Client: My target is a DUF3227 domain-containing protein from a Candidatus Bathyarchaeota archaeon, possibly just one domain of it.

Target sequence: MGRDPFEVFWEDPGAFYRELERVFGVGAKVLIKLLVSRINSEFGLNMSSERFVELMQRGDESSVEEIRSFLTKIAESCRGKGGNI

Starting antibody Fv: VH: DVQLQESGPSLVKPSQTLSLTCSVTGDSVSSRWWSWIRKFPGNRLEYMGYVDKKGSTFYNPSLKSRISITRDTSKNQYYLDLNSVTTEDTATYYCANLSRYYWGQGTLVTVSA VL: DIVLTQSPATLSVTPGNSVSLSCRASQSVKSFLHWYQQKSHESPRLLIKYADDLASGIPSRFRGRGRGTRFRLSINSVETEDFGMYFCQQFYSENITFGGGTKLEIK

Structure prediction before any mutation:
Amino acid sequence: MGRDPFEVFWEDPGAFYRELERVFGVGAKVLIKLLVSRINSEFGLNMSSERFVELMQRGDESSVEEIRSFLTKIAESCRGKGGNI
Amino acid sequence: DVQLQESGPSLVKPSQTLSLTCSVTGDSVSSRWWSWIRKFPGNRLEYMGYVDKKGSTFYNPSLKSRISITRDTSKNQYYLDLNSVTTEDTATYYCANLSRYYWGQGTLVTVSA
Amino acid sequence: DIVLTQSPATLSVTPGNSVSLSCRASQSVKSFLHWYQQKSHESPRLLIKYADDLASGIPSRFRGRGRGTRFRLSINSVETEDFGMYFCQQFYSENITFGGGTKLEIK
Repeated sequence: MGRDPFEVFWEDPGAFYRELERVFGVGAKVLIKLLVSRINSEFGLNMSSERFVELMQRGDESSVEEIRSFLTKIAESCRGKGGNI
Repeated sequence: DVQLQESGPSLVKPSQTLSLTCSVTGDSVSSRWWSWIRKFPGNRLEYMGYVDKKGSTFYNPSLKSRISITRDTSKNQYYLDLNSVTTEDTATYYCANLSRYYWGQGTLVTVSA
Repeated sequence: DIVLTQSPATLSVTPGNSVSLSCRASQSVKSFLHWYQQKSHESPRLLIKYADDLASGIPSRFRGRGRGTRFRLSINSVETEDFGMYFCQQFYSENITFGGGTKLEIK
């Protein structure tokens, strides 16, 4: 059954990270850090990649809310870019 | 907008129980975790504890035998009870949500004979 | 318990100059440290979350850095509204603790 990766990530980033870690081992951390670095560059954001991994690993309510805040900033940047067209 | 408002007595006698209410508007008490923090004269802050979404609690070990944090989701309120108070419990008491950074205005409670 | 030691206890500065405040943890808290400002008779105001993330509505003259056990808050070109108390707070452990604070006052 196809699951939207963004829905899984939004709902439970900790579970998402643990699944990546099952598949990629220590490579999961590297993959997430590269993704955060790319997002920062593309959208003009500066989330620490080390902090982002720590938030996903912790997975408590406040960590999830911080992750969602970052995702919301991305969405806002996309709407701003779209509005210029 | 989310607002937190502390209420309760401003004066409590030693050996009594200090009881405070935090009223929450603009958010649901049942959907988040909620904390109590106090500031002593001399500006020292002390974390007292929280109640989470499931109604489970954490208490600062220094207060563990004296503190109770409860909630009433139908009134959208949560509560602090601190038993057997002394003058060293004189402080400004804050209710807060520390994951969304909401703080009440604070209420000064003086413990005096 | 994780002890947060802030230094200096008091920092006197002329408006326009820059300052740096220190917070040291007794053990690693990773990036799970916040900075708050508190003025007399006000609630704490979040300045920096997760060691280095500027909170919403906070001027860019505030900057946080650090991870692990050593953290600093910098204020470039201090303004008169910046005077007051500054606290670090760790939430790495379930028993949240605060530093003893740094009072920023006019020189």

Where is the site?

Consultant: It is a charged, mostly helical stretch from target E50 to E66. I mark binder residues HC (heavy chain) or LC (light chain), numbered sequentially along each; unmarked residues are the target's. All structures and outcomes here are model predictions, untested by experiment.

Client: Does HC W33K with LC Y50D compromise recognition of the target?

Consultant: Yes, predicted recognition is compromised, so the starting design remains our reference, the best so far. HC W33 rests against E61, and LC Y50 against R51, L55 and E66. The variant has no reliable pose, and neither change can be blamed alone.

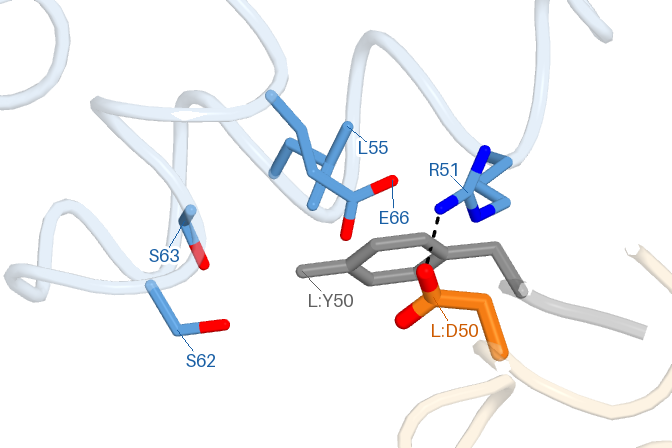
LC Y50D is shown near R51, L55 and E66, with the old side chain gray, the new orange and target residues blue. In every panel, a dashed line is a polar contact in that particular model; a bond that most other predictions lack is treated as absent in the text.

Client: Would ordering HC S99K give me a better binder than I have now?

Consultant: No, a worse one is predicted. HC S99, in CDR-H3, lies against S62. No convincing pose emerges with lysine, which may be too long for this spot.

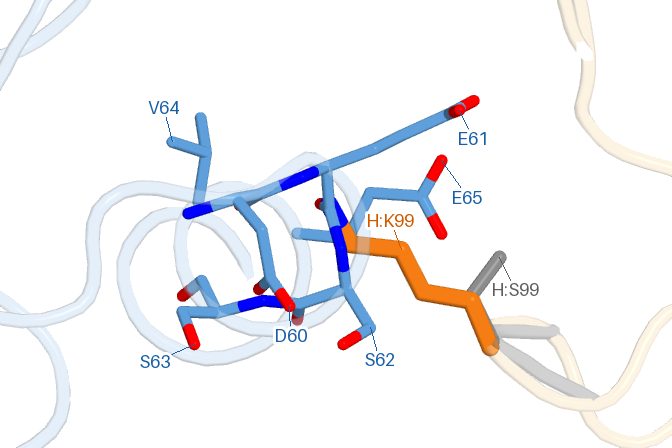
HC S99K is laid onto the reference pose near E61, S62 and E65.

Client: Does the LC F91D variant bind less well than the reference?

Consultant: No, it is predicted to bind better and becomes the reference. This CDR-L3 position keeps its backbone hydrogen bond to R58, and an acid plausibly suits that arginine. HC N97 gains a hydrogen bond to E61 and HC S99 one to the S62 backbone, although LC D53 loses its salt bridge with R51.

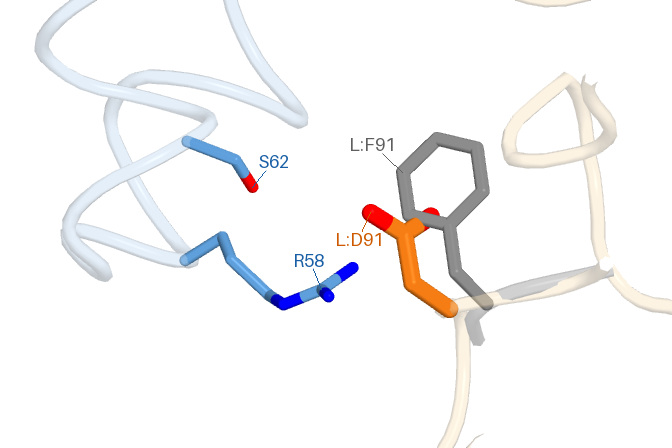
LC F91D is shown with R58 and S62.

Client: Does LC Y50W enhance binding?

Consultant: No, predicted binding is essentially unaltered, so tyrosine stays. Tryptophan preserves the CDR-L2 packing on R51, L55 and E66, and trades a hydrogen bond with the S62 backbone for one with E66. Either aromatic ring seems able to cover this patch.

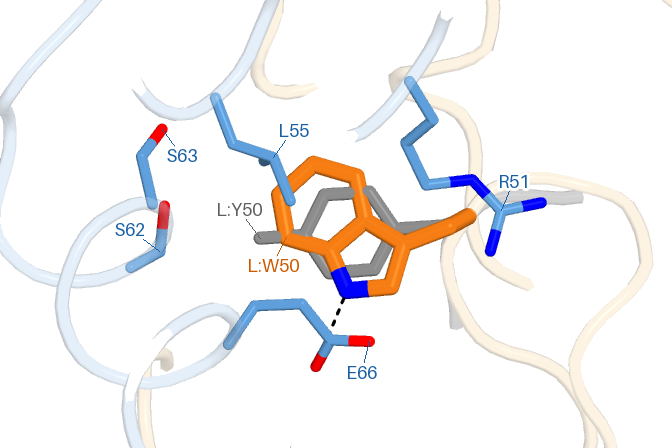
LC Y50W is shown with R51, L55, S62 and E66.

Client: Does LC Y92T compromise recognition?

Consultant: No, modelled recognition improves greatly, making this the reference. Both side chains only graze R58, but the neighbors now engage it: LC D91 forms a salt bridge and LC Y50 a hydrogen bond, while bonds to the S62 backbone are lost. The smaller threonine may let them settle around the arginine.

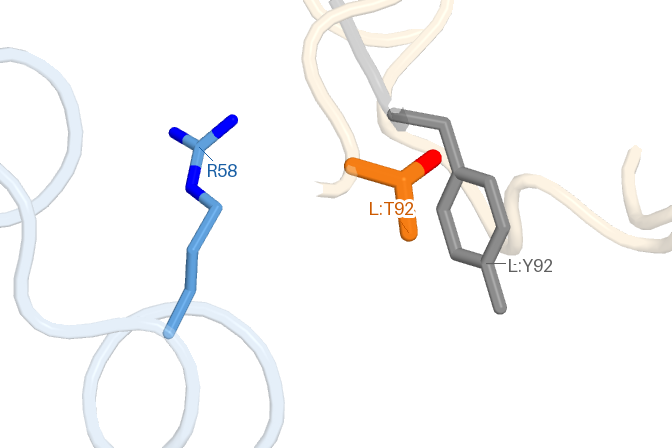
LC Y92T is shown with R58.

Client: Would ordering HC W34R get me a better binder?

Consultant: No, expect an equivalent one, so the reference stands. Neither residue at this CDR-H1 position touches the target consistently, which probably explains the indifference.

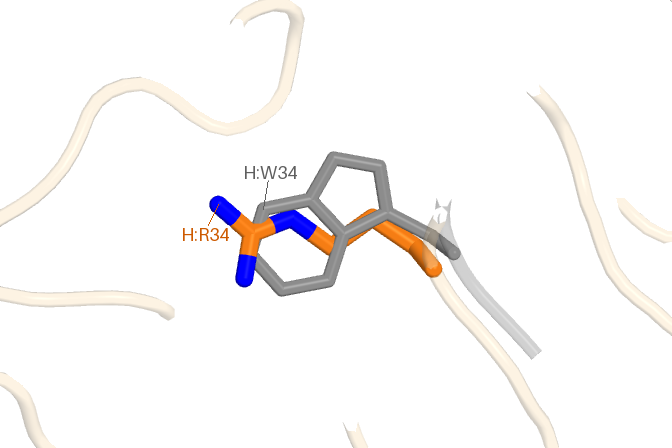
HC W34R is shown with no target residue close enough to draw.

Client: Does LC F32L bind less well than the reference?

Consultant: Yes, less well in the predictions. The CDR-L1 phenylalanine lies against E54 and R58, whereas leucine reaches only R58. That arginine also loses its bonds to LC Y50 and the LC D91 side chain, suggesting the flat ring helps position it.

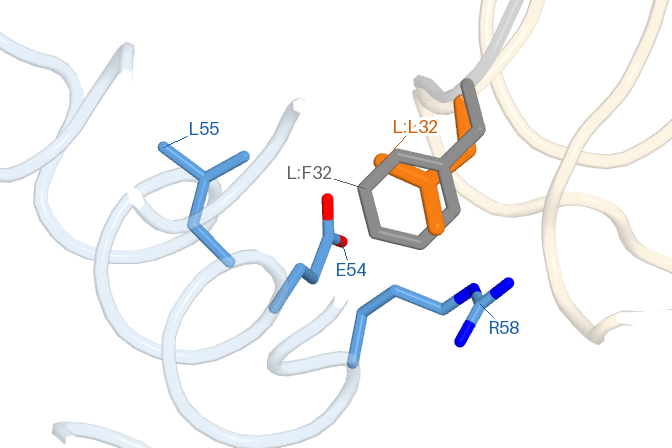
LC F32L is shown with E54, L55 and R58.

Client: Does HC S31G with HC W33K enhance binding?

Consultant: Yes, it enhances predicted binding, and both changes enter the reference. Glycine gives up a faint touch on E61. Lysine loses the tryptophan's packing on D60 and E61 but keeps the backbone hydrogen bond to E61, and HC S99 regains its bond to the S62 backbone. A positive charge may suit this acidic patch, though neither change is isolated. Since HC W33K is acceptable here, LC Y50D looks the likelier culprit in the first design.

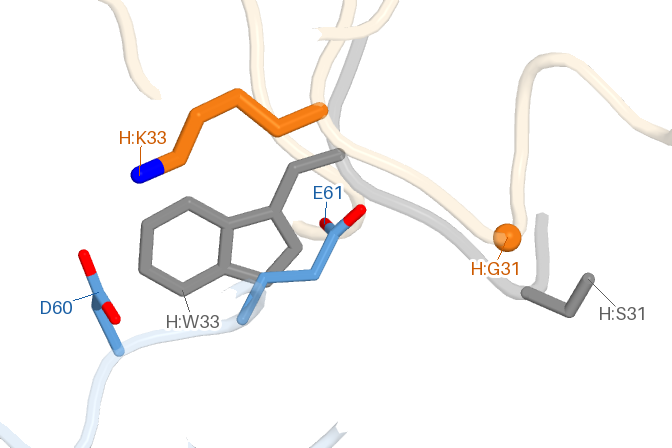
HC S31G and HC W33K are shown with D60 and E61.

Client: Does LC S31N with LC F32Y compromise recognition?

Consultant: Yes, severely, according to the predictions. In the reference, LC S31 touches R51 and hydrogen-bonds to E54, while LC F32 covers E54, L55 and R58. Both replacements are larger and might crowd the helix, but without a dependable pose that is conjecture.

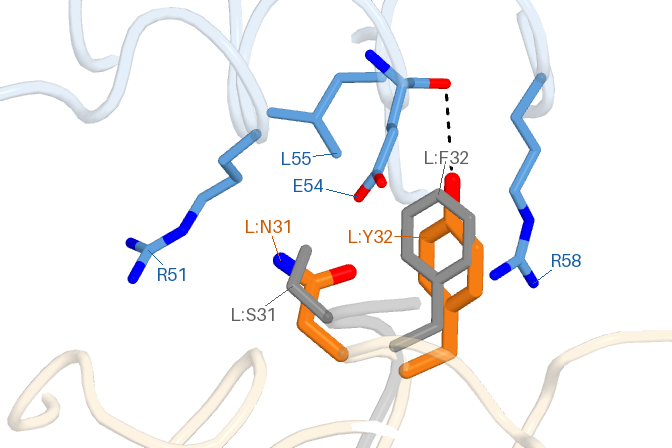
LC S31N and LC F32Y are shown with R51, E54, L55 and R58.

Client: Would ordering HC S99H with LC D91Y give me a better binder?

Consultant: No, a far worse one is expected. Histidine keeps the hydrogen bonds to S62 but loses the one to E61, and tyrosine cannot form the salt bridge with R58. New salt bridges from HC R32 and HC R100 to E61 apparently don't compensate. This design alone cannot apportion the damage.

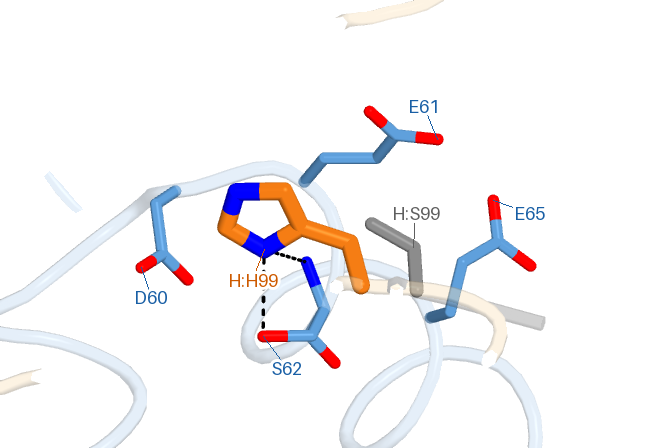
HC S99H is shown with D60, E61, S62 and E65.

Client: Does the reversion LC D91F bind less well than the reference?

Consultant: Yes, its predicted binding is far weaker. The backbone bond to R58 survives, but the salt bridge goes, as do hydrogen bonds from HC N97 and HC S99 to E61. Losing the aspartate could therefore account for much of the previous result too.

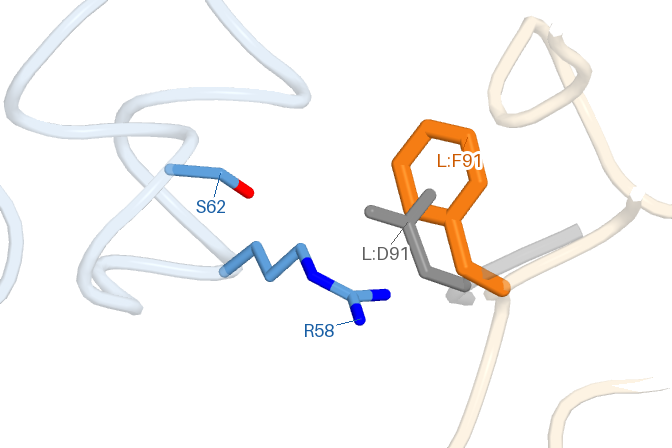
LC D91F is shown with R58 and S62.

Client: Does LC S31N alone enhance binding?

Consultant: No, it reduces predicted binding. Asparagine still touches R51 but loses the hydrogen bond to E54, and LC Y50 loses its backbone bond to R51. The drop is smaller than with LC F32Y alongside, so that tyrosine probably added harm.

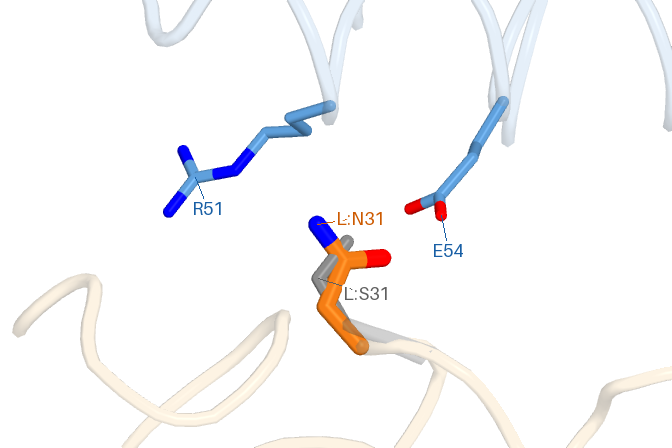
LC S31N is shown with R51 and E54.

Client: Does LC S31Y compromise recognition?

Consultant: Yes, modelled recognition suffers. Tyrosine extends the packing to E50, but a backbone bond to E54 replaces the serine's side-chain bond. Together with the asparagine result, this suggests that a small hydroxyl placed for E54 matters more than extra surface.

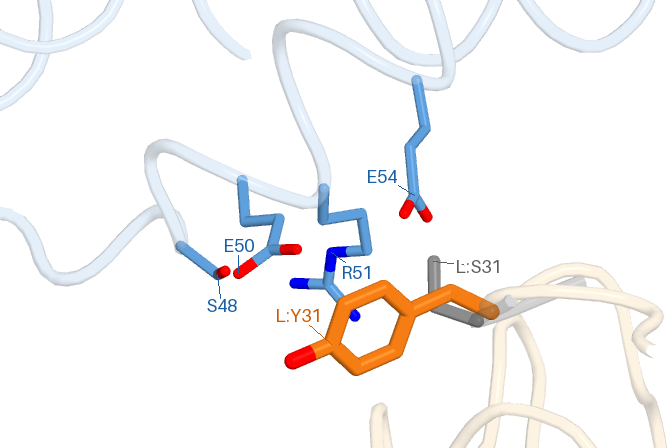
LC S31Y is shown with E50, R51 and E54.

Client: Would ordering HC S99T give me a better binder?

Consultant: No, it is predicted to be about equivalent, so serine stays. Threonine keeps a hydrogen bond to S62 and rests against E61 and E65, though hydrogen bonds to E61 are lost. Either small hydroxyl residue seems to fit.

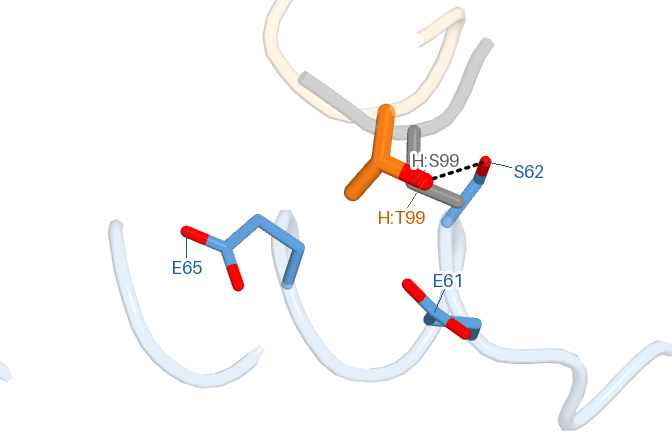
HC S99T is shown with E61, S62 and E65.

Client: Does LC D91E with LC T92K bind less well than the reference?

Consultant: Yes, it is computed to bind less well. Glutamate keeps the salt bridge with R58 but comes close to the like-charged D60, and LC Y50 loses its bond to R58. Lysine, like threonine, only brushes R58. The longer acid may overreach, or lysine may be unwelcome beside an arginine; the two cannot be separated.

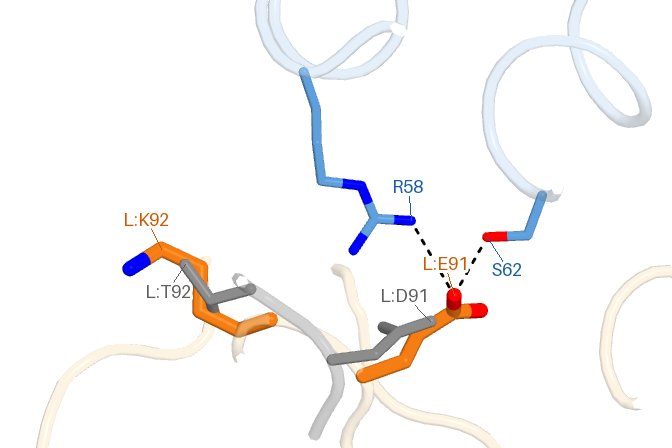
LC D91E and LC T92K are shown with R58 and S62.

Client: Does LC D91H enhance binding?

Consultant: No, it sharply reduces predicted binding. Histidine loses both the salt bridge and the backbone bond to R58, making only glancing contact with R58, D60 and S62. Polarity alone seems no substitute for negative charge.

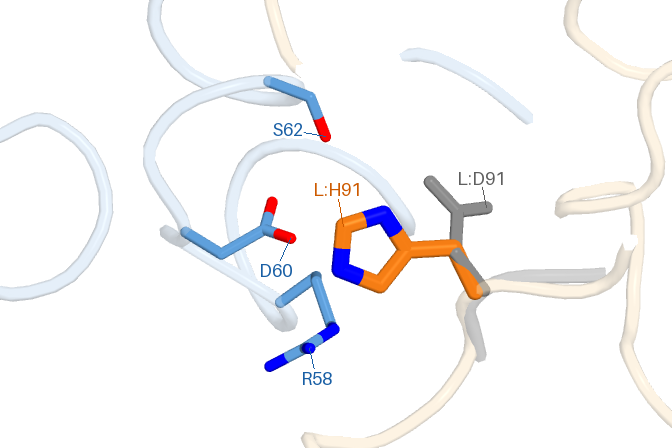
LC D91H is shown with R58, D60 and S62.

Client: Which design is best overall?

Consultant: The one combining HC S31G, HC W33K, LC F91D and LC Y92T. It is predicted to bind far better than the start, with moderate confidence in the interface.

Its sequence: VH: DVQLQESGPSLVKPSQTLSLTCSVTGDSVSGRKWSWIRKFPGNRLEYMGYVDKKGSTFYNPSLKSRISITRDTSKNQYYLDLNSVTTEDTATYYCANLSRYYWGQGTLVTVSA VL: DIVLTQSPATLSVTPGNSVSLSCRASQSVKSFLHWYQQKSHESPRLLIKYADDLASGIPSRFRGRGRGTRFRLSINSVETEDFGMYFCQQDTSENITFGGGTKLEIK

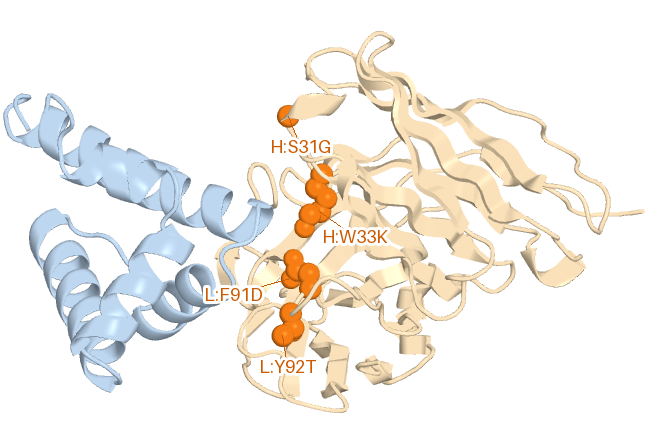
The final complex is shown with the target pale blue, the binder pale orange and changed side chains as orange spheres.

Client: What does this target want from a binder?

Consultant: The predictions favor surrounding R58 with a short acid at LC 91 and phenylalanine at LC 32, with a compact threonine at LC 92. They favor a large aromatic at LC 50 over R51, L55 and E66, serine at LC 31 for E54, and serine or threonine at HC 99 against E61 and S62. HC G31 and HC K33 are supported as a pair.

Salt bridges complete the modelled interface, though these positions were never varied: HC R32 and HC R100 to E65, LC K49 to E66, LC D52 to R51, and LC R67 to E54. The predictions argue against rings at LC 91, larger residues at LC 31, leucine at LC 32 and lysine at HC 99, and, less certainly, against aspartate at LC 50 and tyrosine at LC 32.